Designing a nanobody against ribosomal protein uS17

The target was the bacterial small ribosomal subunit protein uS17: MEKATHKRRFEGIVVSTKMQKTVVVRVDRVKVHPKYGKRFTVSKNYKAHDETGMCHEKDRVLIEETRPISRDKRWRVISVLTQQKD

The starting nanobody was: EVQLVESGGGLVQPGGSLRLSCAASGFYFDLYHMSWVRQAPGKGLEWIGVITIFGYTIYNPSLKSLVTISRDNSKNTLYLQMNSLRAEDTATYYCARSDDEYILVFEDPNAIWGQGTTVTVSS

Here is the predicted structure of the unmutated complex.
Amino acid sequence: MEKATHKRRFEGIVVSTKMQKTVVVRVDRVKVHPKYGKRFTVSKNYKAHDETGMCHEKDRVLIEETRPISRDKRWRVISVLTQQKD
Amino acid sequence: EVQLVESGGGLVQPGGSLRLSCAASGFYFDLYHMSWVRQAPGKGLEWIGVITIFGYTIYNPSLKSLVTISRDNSKNTLYLQMNSLRAEDTATYYCARSDDEYILVFEDPNAIWGQGTTVTVSS
Repeated sequence: MEKATHKRRFEGIVVSTKMQKTVVVRVDRVKVHPKYGKRFTVSKNYKAHDETGMCHEKDRVLIEETRPISRDKRWRVISVLTQQKD
Repeated sequence: EVQLVESGGGLVQPGGSLRLSCAASGFYFDLYHMSWVRQAPGKGLEWIGVITIFGYTIYNPSLKSLVTISRDNSKNTLYLQMNSLRAEDTATYYCARSDDEYILVFEDPNAIWGQGTTVTVSS
């Protein structure tokens, strides 16, 4: 039995749904300058597979690191936080 | 030194409510996801849920109706509100910190854990 691997998961905002079964998710990470103590945001866009096609622009989602699905796609949408019901 | 200290545990009757607190120090509290995890006697760890740095909560579906996670970043404090407690909720409750790239705290190799607070629900 192989052991489970660690999978990174990011929370981000869907900024594009133009591609079939693929969304672009912006992930904002807040960091602190080590010398000055000021906060700043670093943003990065990720292409993520959206198997169900349920994502819309401006949705907040969780994306999970996966085996590469294609050359540019190593992430999958696993939850749409703005569409969750109780 | 990075520290997480849980409090608020104790003996409670079935049907009762309890709020646990987790006081954080030694790090920028608002830059980390914060989780609650519990361990019943003789059982493995059970994930309760996480509150993200953006304030979204994600719960273990089997516990979602019983718990509410909140955080107060001005006080560096994480909270777990538990309602309608049952004997099976008897456990040690831990808070934990994860890096913003890990939603499930068990997957963060650098996760920080508190010492736990014990909740006993008398049957």

All structures and effects described here were predicted rather than measured, and real binding may differ.

The first mutant combined Y28I, Y56F and D100V. In the starting binder, Tyr28 of CDR1 lay against target Val32, Tyr56 of CDR2 against target Arg60 and Leu81, and Asp100 of CDR3 formed a salt bridge with target Arg29. Carrying these swaps, the binder was predicted to bind worse than the starting design, which remained the incumbent. No reliable pose emerged; losing the charge opposite Arg29 was one possible cause.

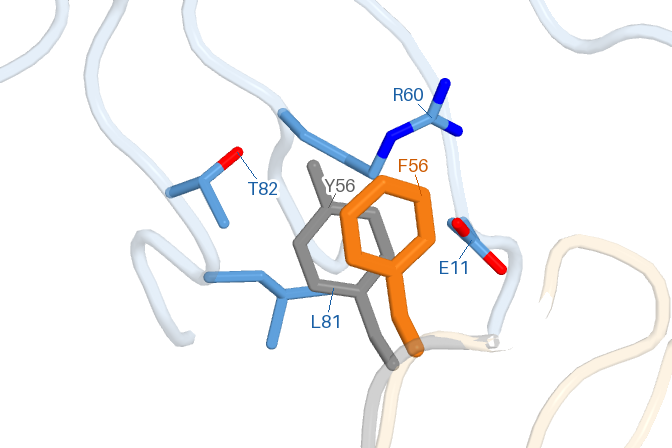
Y56F beside target Glu11, Arg60, Leu81 and Thr82, with the old side chain gray, the new one orange and target residues blue. Dashes in these pictures mark polar contacts in a single prediction; only those that persist from model to model count as bonds in the text.

Next came L31G, I58A and F106V. Leu31 had rested on target Val30 and Ile58 on target Leu81, while Phe106 grazed target His6. Modelled with the target, this variant was seemingly a much weaker binder. Its placement was uncertain, but all three swaps shrank hydrophobic side chains, probably leaving less surface to bury.

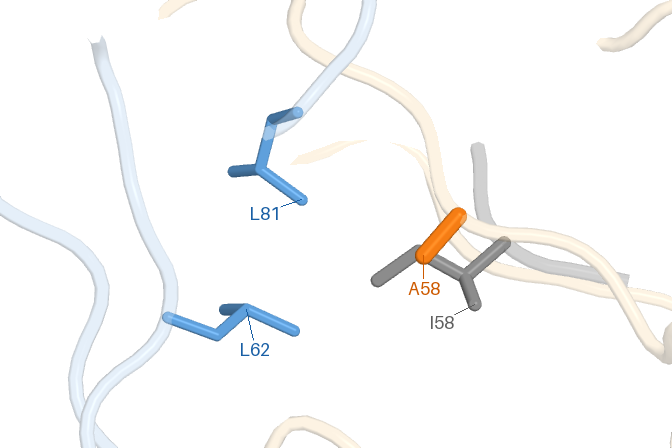
I58A with target Leu62 and Leu81.

Y56N, I58L and Y102G altered both CDR2 residues lying on target Leu81, along with Tyr102, which leaned on target Arg8. By the model's reckoning, the mutant was a weaker binder than the incumbent. It could not be placed reliably, so the loss of two aromatic rings was only a tentative explanation.

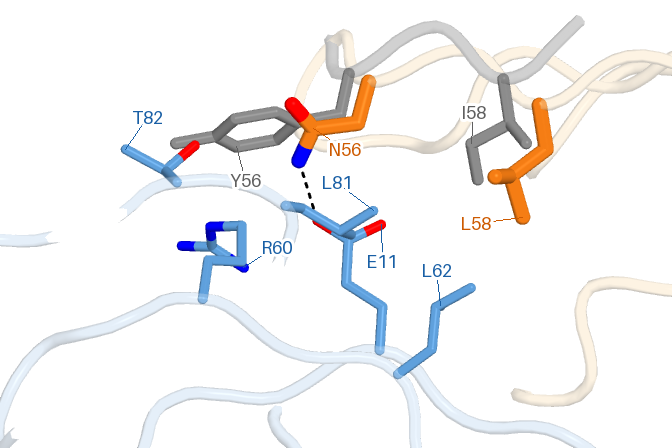
Y56N and I58L with target Glu11, Arg60, Leu62, Leu81 and Thr82.

Y28F, D100P and I103L changed the binder's contacts with target Val32, Arg29 and, in Ile103's case, Arg9 and Leu62. With these swaps, the binder was expected to bind worse than the incumbent. No dependable complex resulted. Proline removed a charge and restricted the backbone, though its effect was not isolated.

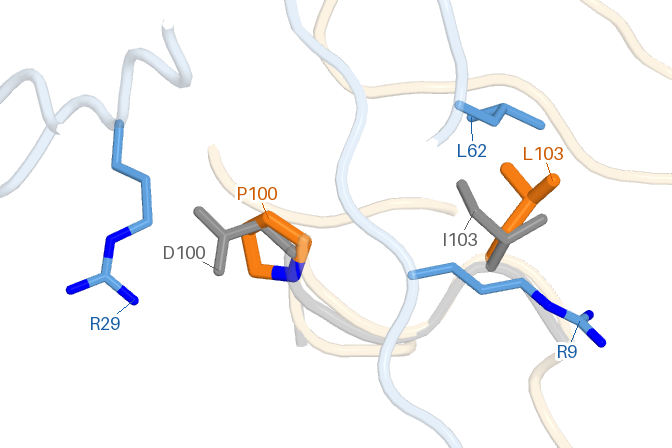
I103L and D100P with target Arg9, Arg29 and Leu62.

F54D and E107V replaced a ring lying against target Glu11 and Arg60 and a glutamate paired with target Arg9. The modelled variant appeared to be a far weaker binder. Its pose was unresolved, but an aspartate near Glu11 could have added repulsion just as the valine gave up a salt bridge.

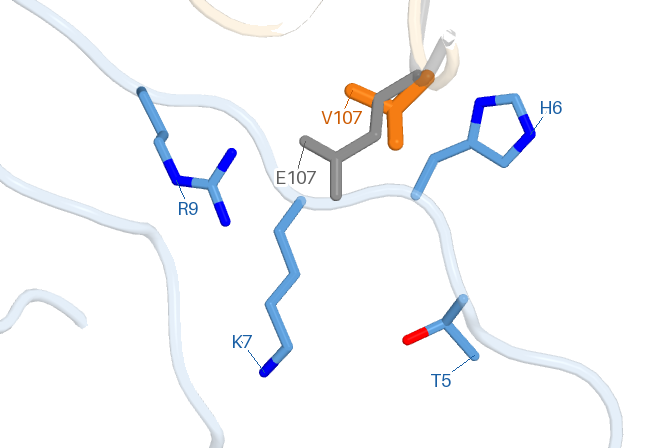
E107V, laid onto the earlier design's pose, with target Thr5, His6, Lys7 and Arg9.

Y56G and P109G put glycines in place of the tyrosine on target Arg60 and Leu81 and a proline that brushed target His6. The model judged this mutant a much weaker binder than the incumbent. It found no convincing arrangement; the glycines may have loosened both loops besides removing the tyrosine's contacts.

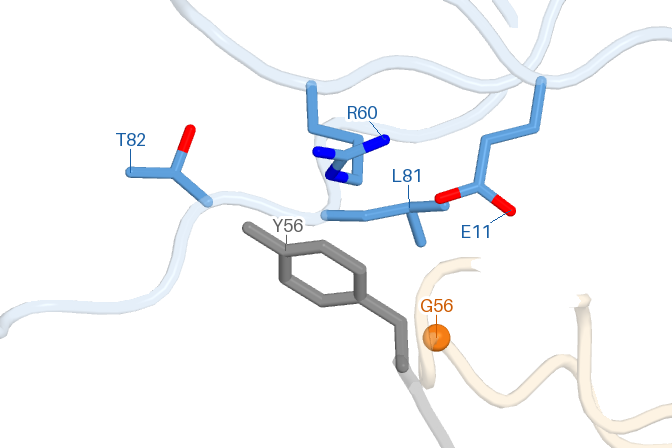
Y56G with target Glu11, Arg60, Leu81 and Thr82.

E107D shortened the CDR3 glutamate that formed a salt bridge with target Arg9. Carrying E107D, the binder was predicted to bind better, and it became the incumbent. Asp107 gave up that bridge and made a backbone hydrogen bond to target His6. The shorter side chain may have let the loop settle against the target's N-terminal stretch.

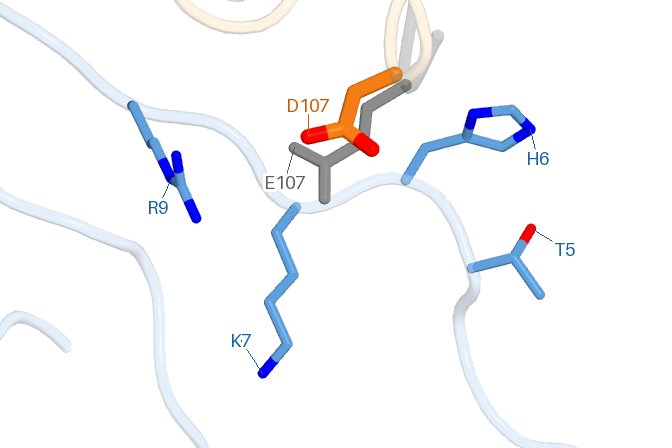
E107D with target Thr5, His6, Lys7 and Arg9.

F54N and I103F followed. Phe54 now sat against target Glu11, Asp28 and Val30, and Ile103 against target Arg9 and Leu62. In the modelled complex, the variant seemed a much weaker binder than the incumbent. Without a trustworthy pose, lost packing at 54 and crowding at 103 were both plausible.

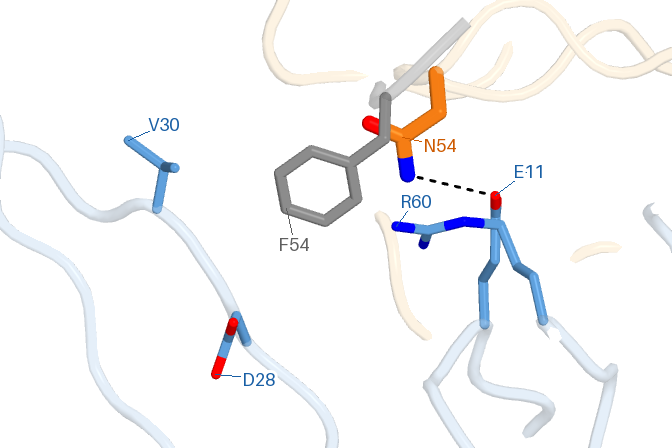
F54N with target Glu11, Asp28, Val30 and Arg60.

P109E changed only the proline that skimmed target His6. By the model's estimate, this was a far weaker binder than the incumbent. It had no well-defined pose, and so slight a contact did not explain the drop. Together with the earlier mutant containing P109G, it suggested that proline's rigid ring helped shape CDR3.

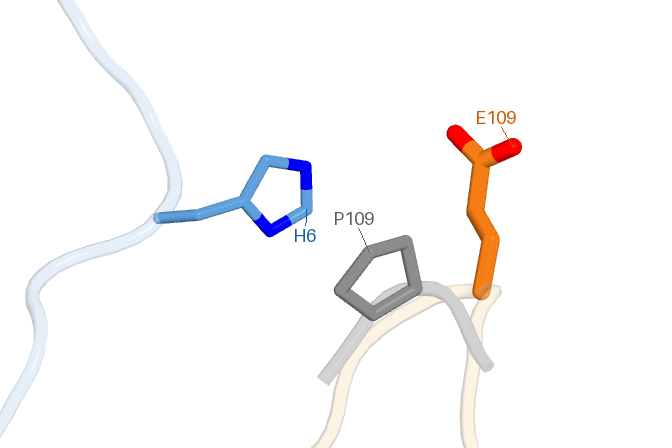
P109E, laid onto the earlier design's pose, with target His6.

Y56S and T57L changed neighbours in CDR2. Tyr56 was by then hydrogen-bonded to target Arg60 and also touched target Leu81, Thr82 and Gln83; Thr57 just reached target Gln84. With both swaps, the binder was computed to bind better and took over as incumbent. Ser56 hydrogen-bonded to target Glu11, while Leu57 had no consistent partner. A small hydroxyl plausibly suited that carboxylate, but neither swap was tested alone.

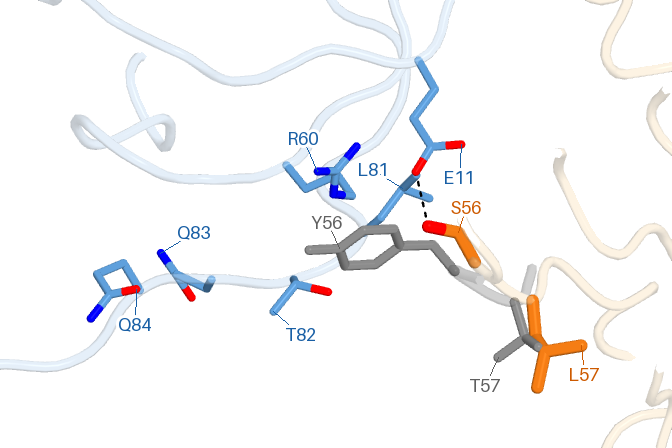
Y56S and T57L with target Glu11, Arg60 and Leu81 to Gln84.

E101W replaced a CDR3 glutamate that formed salt bridges with target Arg8 and Arg29, lay against target Phe10 and bonded backbone to backbone with target Arg9. Modelled with the target, the variant was seemingly a weaker binder. Trp101 kept the backbone bond and rested on Arg8, Phe10 and Arg29, but the bridges went, as did a contact between binder Ile58 and target Leu62. Packing apparently could not replace a negative charge between arginines.

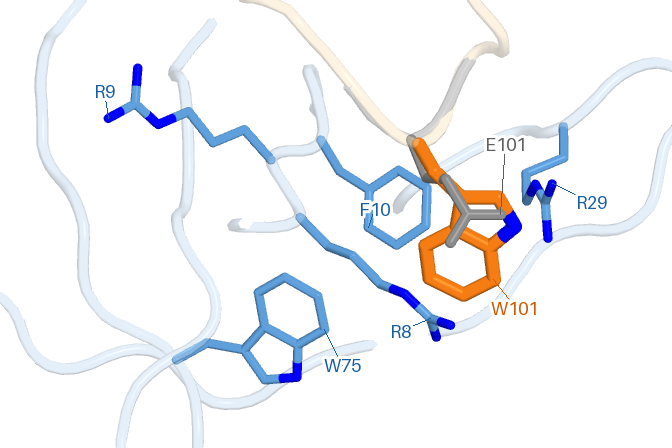
E101W with target Arg8, Arg9, Phe10, Arg29 and Trp75.

D100G and E101Y changed that same glutamate and its neighbour, both paired with target Arg29. By the model's reckoning, the mutant was a far weaker binder than the incumbent. Tyr101 made much the same contacts as the tryptophan had, and Gly100 only grazed the target. The larger drop was consistent with losing both acids at a basic patch, though glycine's flexibility may have contributed.

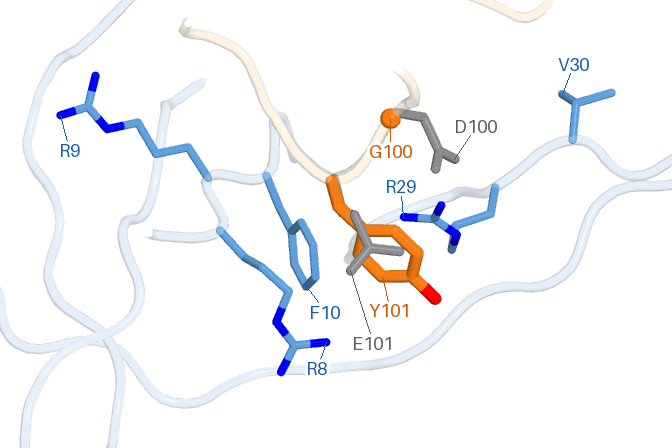
E101Y and D100G with target Arg8, Arg9, Phe10, Arg29 and Val30.

L31Y enlarged the CDR1 leucine nestled against target Val30 and Val32. Carrying L31Y, the binder was predicted to bind much worse than the incumbent. Tyr31 kept both valines and reached target Arg39, and binder Asp99 gained a salt bridge to target Arg29. These contacts did not explain the result.

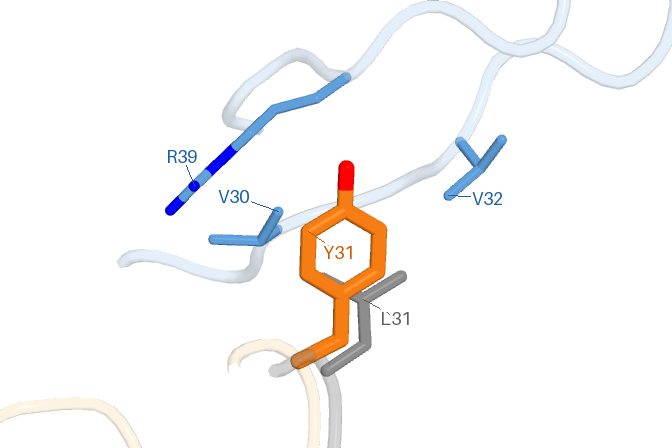
L31Y with target Val30, Val32 and Arg39.

D30W, I53L and D107E spanned all three CDRs. Asp30 had paired with target Arg39, Ile53 had no lasting contact, and Asp107 was hydrogen-bonded to target Thr5 and His6. The modelled variant appeared to be a stronger binder and became the incumbent. Trp30 covered target Val30, Val32 and Arg39, Leu53 joined it on Val30, and Glu107 leaned on His6. Binder Ile51 gained contact with target Gln84, and binder Phe54 with target Val30 and, through a backbone hydrogen bond, Gln83. Binder Ile58 left target Leu62, and binder Tyr102 left target Lys7 and Arg8. Fuller burial of the valines may have outweighed those losses, although no single swap could be credited.

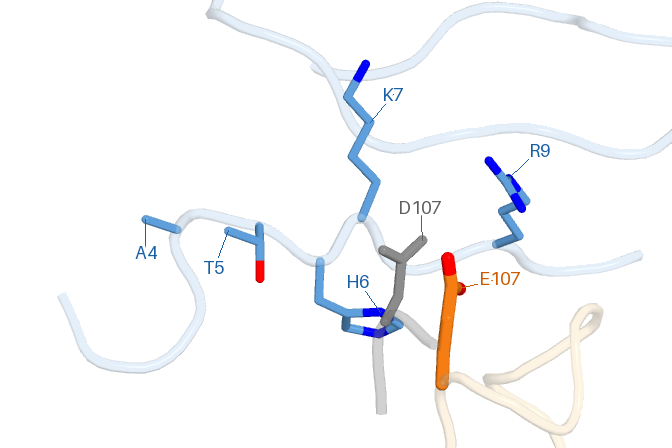
D107E with target Ala4, Thr5, His6, Lys7 and Arg9.

W30D, E101Y and Y102T replaced the tryptophan over the target's valines, the glutamate paired with target Arg29 and a tyrosine now only brushing target His6 and Arg9. The model rated this mutant a far weaker binder than the incumbent. Asp30 regained target Arg39, Tyr101 lay on target Asp28 and Arg29, and Thr102 bonded to the Arg9 backbone in place of residue 101. The pose shifted, parting binder Leu31, Ile51 and Phe54 from target Val32, Gln84 and Val30, respectively. Disturbing the hydrophobic and charged anchors together probably unseated the binder.

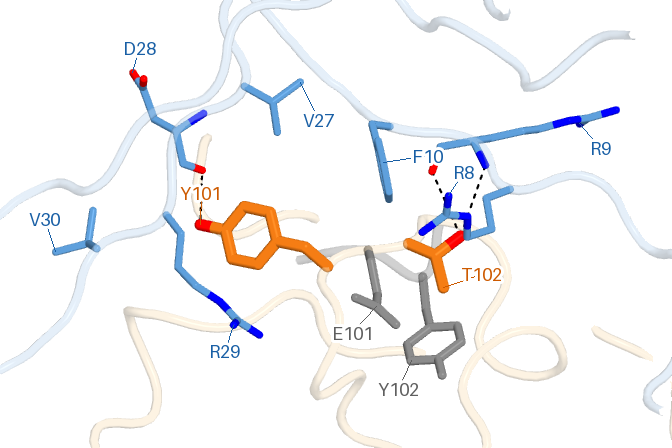
E101Y and Y102T with target Arg8 to Phe10 and Val27 to Val30.

S56N replaced the serine that now hydrogen-bonded to target Glu11 and Gln83 and touched target Leu81. With this swap, the binder was expected to bind much worse than the incumbent. Asn56 kept only Glu11. Binder Tyr102 regained target Arg8, but binder Phe54 and Gly55 lost their backbone bonds to target Gln83 and Gln84, and binder Ile51 lost Gln84 too. The larger amide likely kept CDR2 from lying close to the target's C-terminal tail.

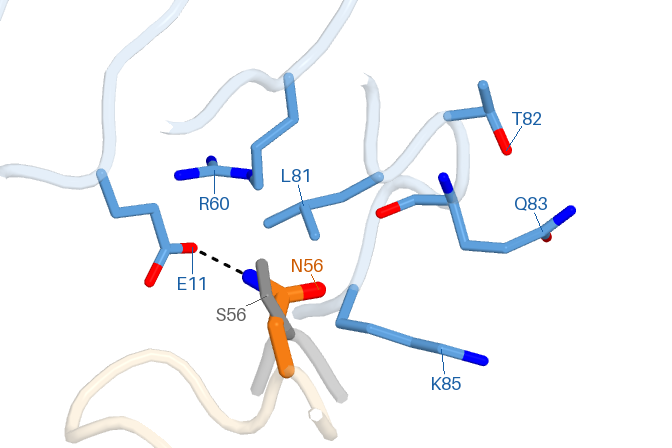
S56N with target Glu11, Arg60, Leu81, Thr82, Gln83 and Lys85.

The best design therefore carried D30W, I53L, Y56S and T57L, with position 107 back at glutamate. It was predicted to bind far better than the start, with moderate confidence in its interface. Its sequence was: EVQLVESGGGLVQPGGSLRLSCAASGFYFWLYHMSWVRQAPGKGLEWIGVITLFGSLIYNPSLKSLVTISRDNSKNTLYLQMNSLRAEDTATYYCARSDDEYILVFEDPNAIWGQGTTVTVSS

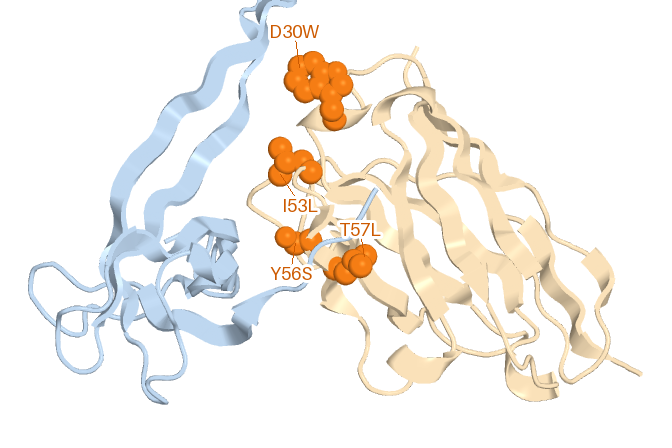
The final complex, with the target pale blue, the binder pale orange and side chains differing from the start as orange spheres.

Overall, the predictions favored a binder that held three parts of uS17. Over target Val30 and Val32 they favored hydrophobic cover, supplied by binder Tyr28, Trp30, Leu31, Leu53 and Phe54. At the basic patch of target Arg8 and Arg29 they favored acids, most clearly binder Glu101 and probably Asp100, with Ile103 lying on target Arg9 and Leu62. Between target Glu11 and the tail from Leu81 to Gln84 they favored a small hydrogen-bonding serine at binder position 56, flanked by backbone bonds from Phe54, Gly55 and Leu57 and packing from Ile51 and Ile58. Binder position 107 accepted either acid, though aspartate did better in the only direct comparison. The predictions argued against aromatics at 101, tyrosine at 31, asparagine at 56 and replacing Pro109, and, on the evidence of combined swaps only, against small polar residues at 54.